A surface that mixes arginines, carboxylates, tyrosines and exposed backbone with nonpolar patches poses an awkward chemical problem: a binder has to cover the greasy parts without stripping water from polar groups that it cannot pair. The site here is such a surface, on a gamma-glutamylcyclotransferase from Gammaproteobacteria, and the binder is a 79-residue minibinder. All the structures and binding outcomes below come from computation, and none has been measured.

Target sequence: MQWYFAYGSNMNLARMQARGMTVLEALPGHLPGYSLCFNKRAADRSPGRAYANIRHQREGRVEGVLYRLADAGEIAKLDHFEGTPIYYSRECLPIVAAHGVQPAWVYIANPVFREEGLLPSADYLAHLLAGRELLSEDYWSTLSAWPVHPD

Starting binder: MSSVEEFLEKLDERYEEFLEAEDPSKEAFRYLRREFKEVLESGDYTEEEIKEIARKMDKLFLEIGERLEEEGESYIFDN

Here is the predicted structure of the unmutated complex.
Amino acid sequence: MQWYFAYGSNMNLARMQARGMTVLEALPGHLPGYSLCFNKRAADRSPGRAYANIRHQREGRVEGVLYRLADAGEIAKLDHFEGTPIYYSRECLPIVAAHGVQPAWVYIANPVFREEGLLPSADYLAHLLAGRELLSEDYWSTLSAWPVHPD
Amino acid sequence: MSSVEEFLEKLDERYEEFLEAEDPSKEAFRYLRREFKEVLESGDYTEEEIKEIARKMDKLFLEIGERLEEEGESYIFDN
């Protein structure tokens, strides 16, 4: 499968390119039945930080960027940056886009690495905000107001 | 010595070997992919023990990244 749904820092196309990803298309997409959270514990120098994750929520909605990658093998490049299969697992989920429901790869944090009460850094959150052109105004506004951890 | 202590002791013993590899974070990741999968699948560990191991794994990658940043590289495993 060559489709990948980014709801975290990979919504920033420059970050995708820096990670060596060859992207053919970038489209708006969303995943009903989930909500965005920041509960994957960051292994970094400042404790208390987290990276993006999604969790089941019956009436929830996660927006993001639906990428068409160069080929089916391209996604394996991201596995390295996601720490897959240790930190994030890759799942195939039905993403809603303008052309219909598109099965796509989605990274979800493994339960053992989830921790509540953490916050994204401003620098990390800025990657999500870079997806602005492909996000709804309400969703982007919610991201913009998200509490951040001091760097 | 508990199973957790034994796992962590082996990890500490391997640390210098990871640093000697061409790509220390990749070598550490390859080792842990195998060994942590066994921790999860064996049934020999409680949920709290698995969380303790996971925190030590985070610390390992942080320490490797700090060493590599002194040499010009780091790994963070973000999404």

The starting binder lays helices 2 and 3 against the target loops around P85 and F113. Its C-terminal loop, or tail, reaches in among target Y7, S9, R15, R19, Y51 and Y124. Each trial is made from the best design so far, called the parent, and is judged against it.

Trial 1 is A54V/I76F. By the model's reckoning, this variant is a far weaker binder than the parent. Binder A54, in helix 3, rests against target F113, while I76 in the tail only grazes target K40 and Y51. With both enlarged, the binder cannot be placed reliably on the target. Crowding is plausible, as is valine's poorer fit to a helix, but neither substitution is tested alone.

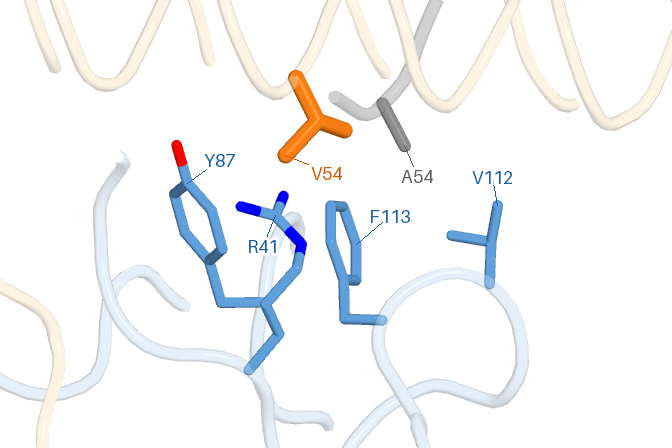
Binder A54V near target R41, Y87, V112 and F113, with the old side chain gray, the new one orange and target residues blue. Dashes in these pictures mark polar contacts in a single prediction; the text counts only contacts that most of the models share.

Trial 2 puts R33K/D78K on the binder, and predicted affinity decreases relative to the parent. In helix 2, lysine at 33 touches target P85 just as arginine does. In the tail, D78 forms salt bridges with target R15 and R19 and lies against Y51 and Y124. K78 keeps the Y51 contact and makes backbone hydrogen bonds to target R19 and F81, but the salt bridges are gone. Binder F29 also leaves target T84 and P85. A positive charge beside two arginines is the likelier culprit, though the pair cannot be separated.

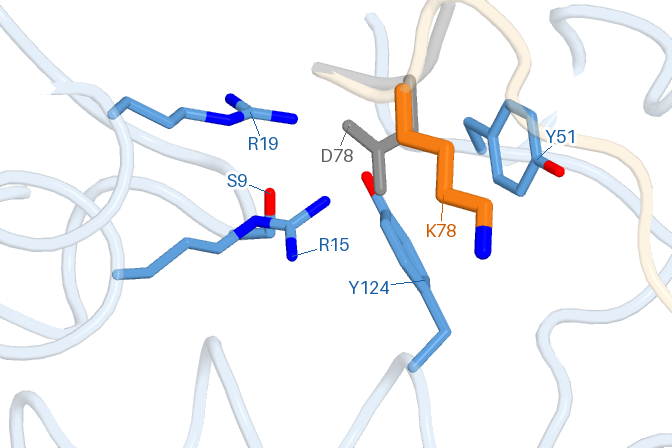
Binder D78K among target S9, R15, R19, Y51 and Y124.

Trial 3 is G65K, which wins on predicted affinity and becomes the parent. Neither residue at this helix 3 position makes lasting contact with the target, but helix 2 shifts. Binder R33 gains a salt bridge to target D79 and a hydrogen bond to the T84 backbone, while binder F29 trades target T84, P85 and I86 for H80. Glycine is a poor helix former, so replacing it may steady the fold and help indirectly.

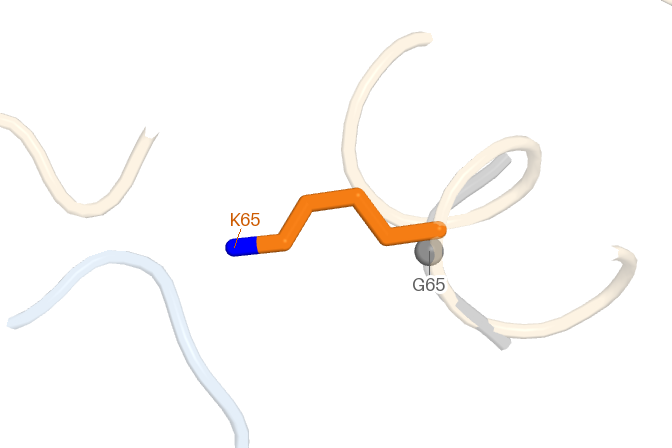
Binder G65K, with the old binder laid onto the new pose and no target residue near enough to draw.

In trial 4, R33Y/E66D, the modelled interaction with the target suffers badly. Tyrosine at 33 gives up arginine's bonds to target D79 and T84 and leans on P85 and I86 instead. Binder D66 forms a salt bridge with target R45, where E66 has no steady partner. Other contacts shuffle too, with binder F29 leaving target H80 and binder F36 moving from target P85 to F113. The bulky ring may displace helix 2, and the new salt bridge does not rescue the pair.

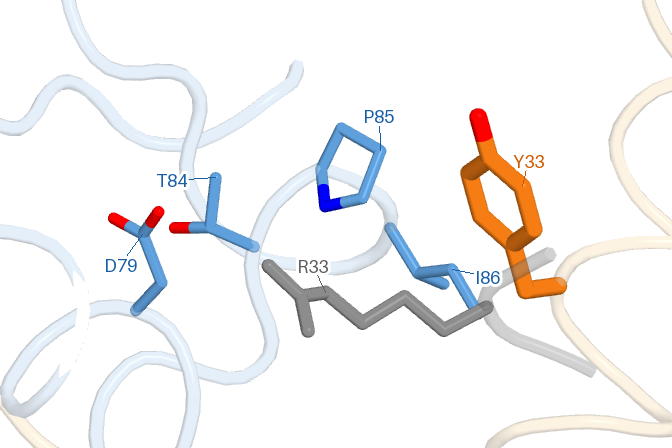
Binder R33Y beside target D79, T84, P85 and I86.

As a result of L40F/Y75H in trial 5, predicted affinity decreases sharply. In the parent, binder L40 meets target P85 and binder Y75 meets target H80. The variant gives no trustworthy complex in which to inspect new contacts. Phenylalanine could be too large at 40, or histidine could cover H80 less well than tyrosine does.

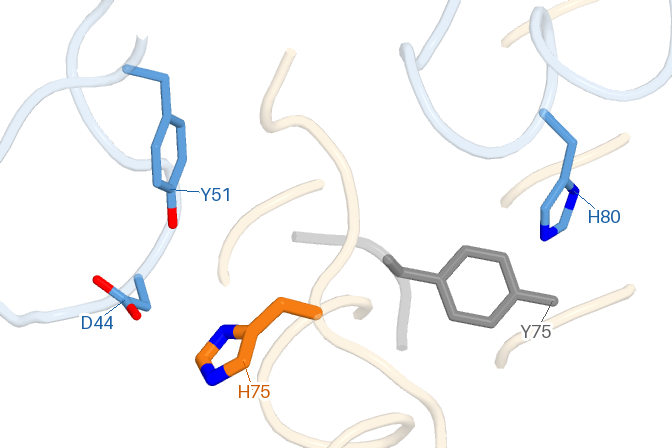
Binder Y75H, laid onto the earlier design's pose, with target D44, Y51 and H80.

Trial 6, F29N/R55I, is predicted to leave a much poorer binder than the parent. Binder F29 lies over target H80 and G83, and binder R55 touches target V112; after the substitutions, no dependable binding arrangement emerges. Asparagine removes a broad nonpolar face, and isoleucine puts a beta-branched side chain in helix 3. Either could contribute.

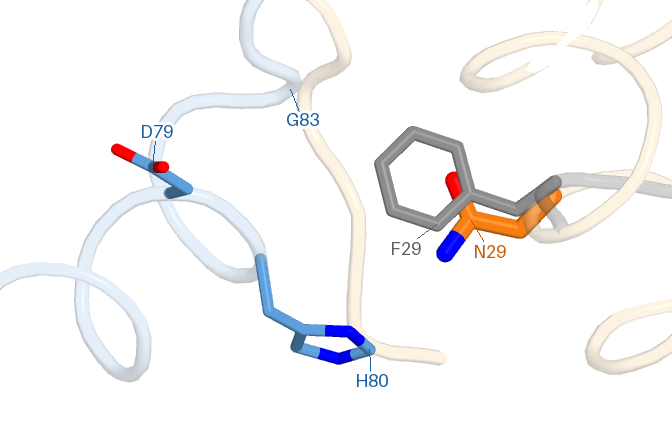
Binder F29N, laid onto the earlier design's pose, with target D79, H80 and G83.

Trial 7 is F29I alone, and the model rates it a far weaker binder than the parent. Again the binder has no well-defined placement once the ring over target H80 and G83 is removed. Since isoleucine is also hydrophobic, shape seems to matter here. Glycine leaves the target backbone exposed, and a flat ring can probably cover it and the nearby histidine better than a shorter, branched side chain can.

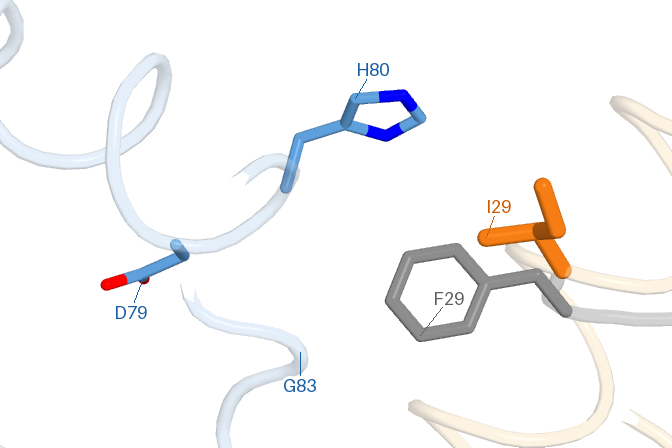
Binder F29I beside target D79, H80 and G83.

Trial 8 puts R33Q/N79S on the binder, and predicted affinity increases relative to the parent. Q33 loses the salt bridge to target D79 but keeps the hydrogen bond to the T84 backbone. At the binder's C-terminus, S79 drops asparagine's hydrogen bonds to target Y7 and A52 and makes one to E82, while retaining the backbone bonds to S9 and Y124 and the contact with Y88. Nearby, binder I76 settles against target Y51 and binder D78 gains a hydrogen bond to target S9.

The smaller terminal residue may let the tail seat better, although the credit belongs to the pair. Both substitutions are carried forward, making the parent G65K/R33Q/N79S.

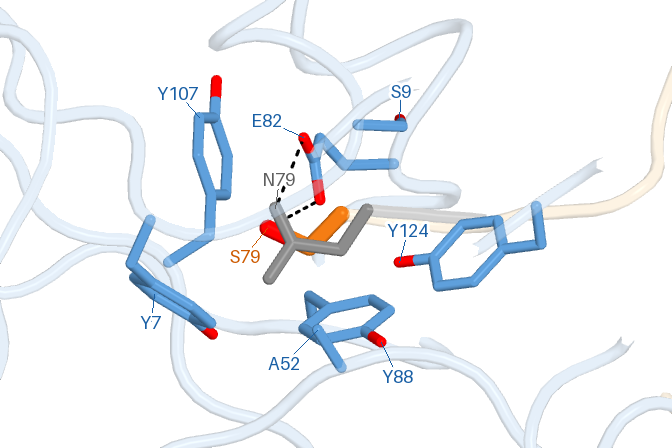
Binder N79S among target Y7, S9, A52, E82, Y88, Y107 and Y124.

With D78G in trial 9, computed affinity decreases. Glycine loses the salt bridges to target R15 and R19 and the hydrogen bond to S9, and only brushes Y51 and Y124. Binder S79 picks up backbone hydrogen bonds to target E82 and Y88, but these do not make up the difference. Together with the lysine variant, this suggests that the arginines favor a carboxylate here.

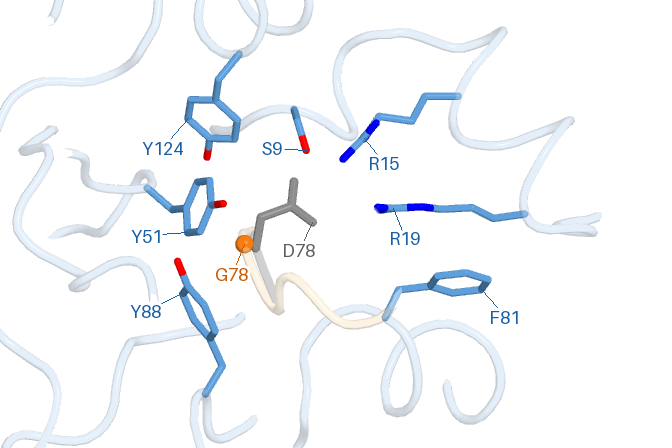
Binder D78G among target S9, R15, R19, Y51 and Y124.

In trial 10, E20A, the predicted interaction suffers greatly. Binder E20 sits in helix 1 with no persistent target contact, yet the alanine variant cannot be docked with any certainty. The contacts do not explain this; an effect on the binder's own fold or charge is only a guess.

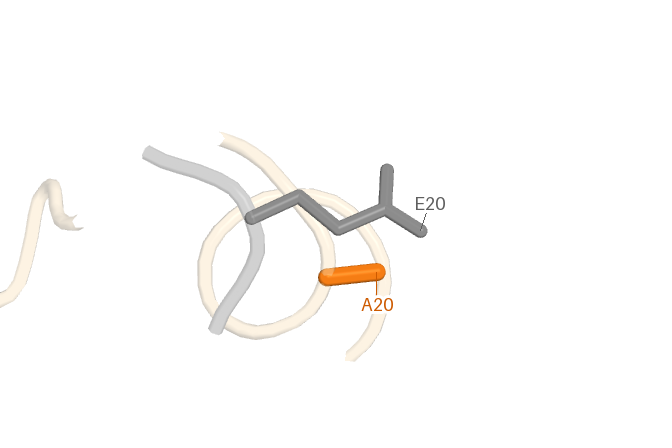
Binder E20A, laid onto the earlier design's pose, with no target residue near enough to draw.

As a result of I76N/D78G in trial 11, expected affinity falls steeply. Binder N76 still touches target Y51, as isoleucine does, while G78 again forfeits the bonds to target S9, R15 and R19. The backbone of binder S79 gains bonds to target E82 and Y88 but now loses the one to Y124. The drop is larger than with D78G alone, which points to an added cost from I76N, perhaps because an amide suits the tyrosine ring less well than a hydrocarbon does.

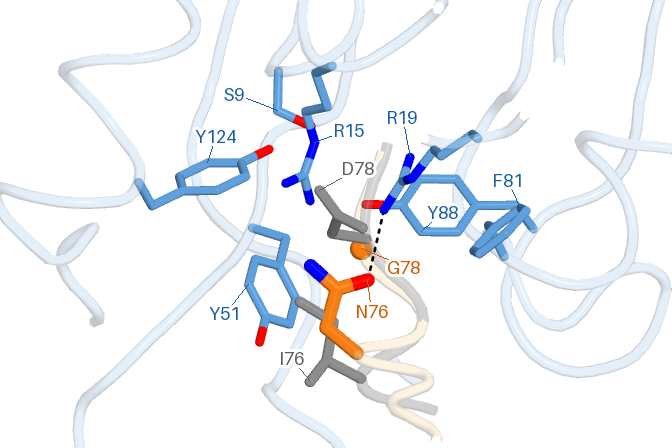
Binder I76N/D78G with target S9, R15, R19, Y51 and Y124.

Trial 12, S74D, is predicted to leave binding about unchanged, and the parent stays. Neither serine nor aspartate at this tail position holds on to the target. Extra negative charge apparently earns nothing when it has no partner.

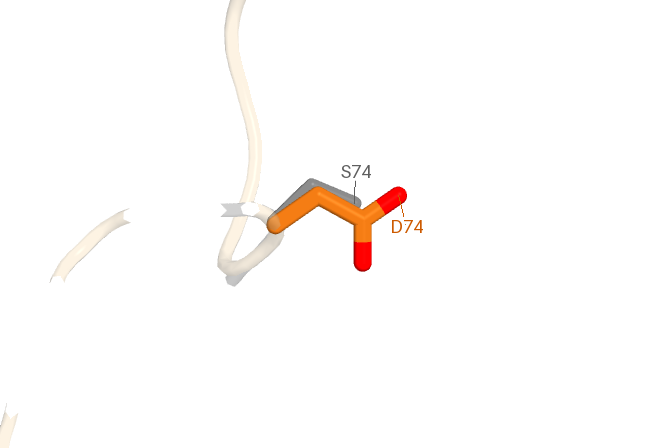
Binder S74D, with no target residue near enough to draw.

Trial 13 is E38K/I76N, by the model's reckoning a weaker binder than the parent. Position 38 in helix 2 has no steady target partner with either charge. N76 remains against target Y51, but binder D78 loses its hydrogen bond to target S9. That fits the idea that asparagine loosens the tail, though the charge reversal may have its own effect.

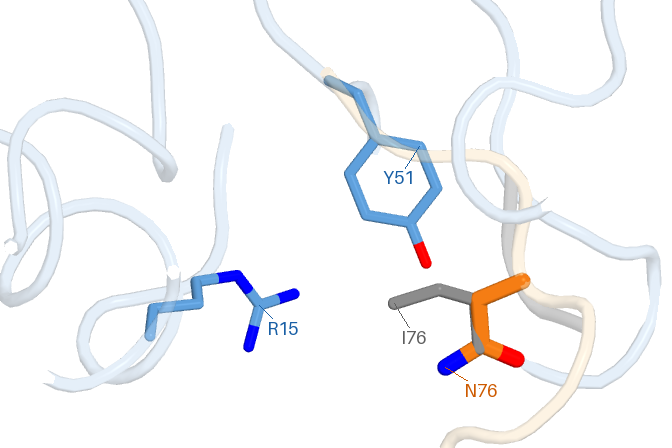
Binder I76N beside target R15 and Y51.

Trial 14 puts F61L/D78G on the binder, and modelled affinity decreases relative to the parent. In helix 3, L61 makes fuller contact with target Y87 than F61 does, and binder F29 gains target I86. However, G78 lacks the bonds to target S9, R15 and R19, and binder S79 swaps its backbone bond to target Y124 for ones to E82 and Y88. The outcome resembles D78G alone, so the added nonpolar contact does not appear to replace the carboxylate.

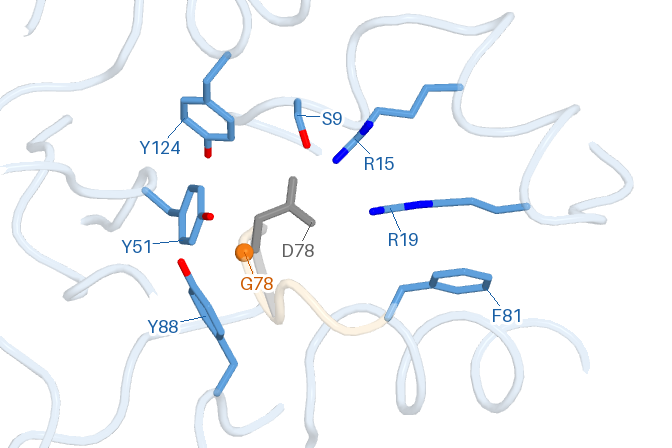
Binder D78G with target S9, R15, R19, Y51, F81, Y88 and Y124.

Trial 15 is S74D/I76N, which loses heavily to the parent on predicted affinity. D74 now skims target F81, and N76 stays on target Y51. The backbone of binder S79 exchanges target Y124 for Y88, and binder K37 leaves target P85. Because S74D alone is about neutral, suspicion falls on I76N, either by itself or in combination with the nearby aspartate.

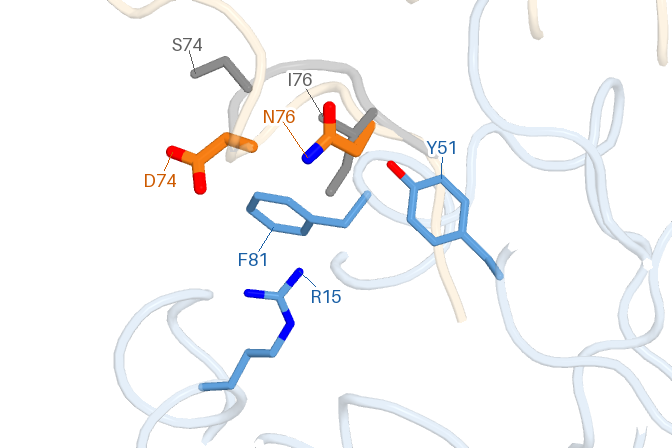
Binder S74D/I76N near target R15, Y51 and F81.

In trial 16, K51L, the computed interaction suffers. Both lysine and leucine at this helix 3 position touch target V112, so the contacts offer no explanation. Making a side chain more hydrophobic does not guarantee a gain, even beside a valine.

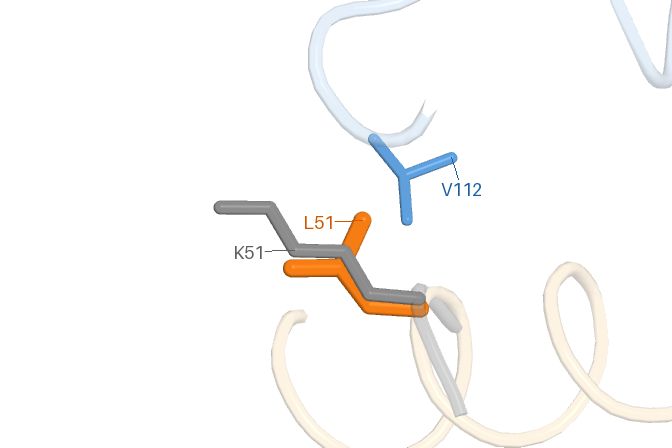
Binder K51L beside target V112.

As a result of E27D in trial 17, predicted affinity decreases. Neither acid at this helix 2 position engages the target consistently, so no lost contact accounts for it. Aspartate is a poorer helix former than glutamate and might unsettle the turn that carries binder F29.

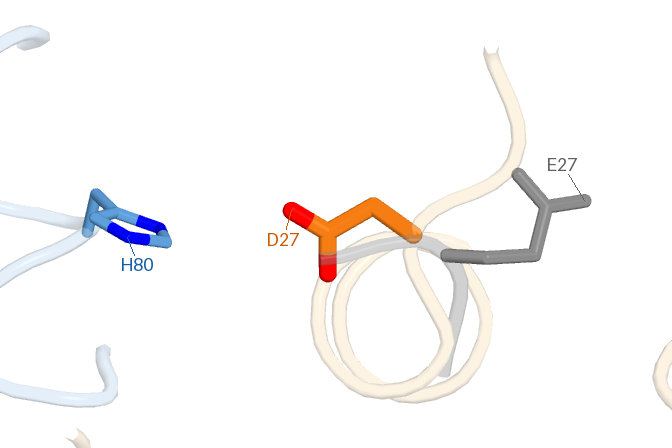
Binder E27D near target H80.

Trial 18, F77Y, is predicted to leave a far poorer binder than the parent. Binder F77 nestles against target E82, G83 and Y87, with a backbone hydrogen bond to target K40. Adding just a hydroxyl leaves the model without a credible complex. The likely reading is that the ring's enclosure offers neither room nor a partner for that polar group.

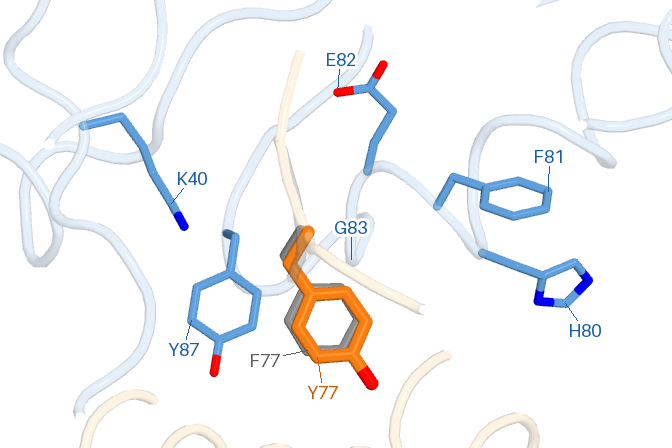
Binder F77Y among target K40, H80, F81, E82, G83 and Y87.

The best design overall is the one from trial 8, carrying R33Q/G65K/N79S. It is predicted to bind far better than the starting design, and its interface is modelled with confidence.

Final binder: MSSVEEFLEKLDERYEEFLEAEDPSKEAFRYLQREFKEVLESGDYTEEEIKEIARKMDKLFLEIKERLEEEGESYIFDS

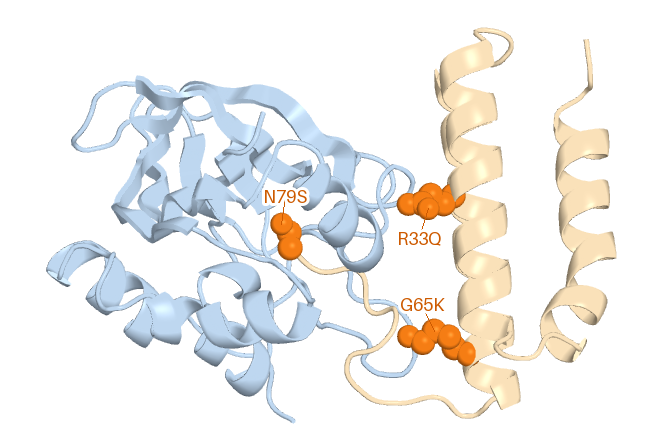
The whole final complex, with the target pale blue, the binder pale orange and the side chains changed by R33Q/G65K/N79S as orange spheres.

Against this target, the predictions favor a closely fitted tail: a hydrophobic isoleucine at 76 against target Y51, phenylalanine at 77 against target E82, G83 and Y87, and aspartate at 78 for target R15, R19 and S9. In helix 2 they favor the flat ring of F29 over target H80 and G83. They also favor, as a pair, glutamine at 33 bonding to the backbone of target T84 and a small polar serine at 79 bonding to target E82. Away from the interface, they prefer lysine to glycine at binder position 65.

The substitutions to avoid are those that remove or reverse the binder's charge at 78, take the ring from 29, add a hydroxyl at 77 or put asparagine at 76. Added bulk at 33, 40, 54 or 76 is suspect, though tested only in pairs. E20, E27 and K51 are also best kept, since replacing them lowers predicted affinity for reasons that their target contacts do not reveal.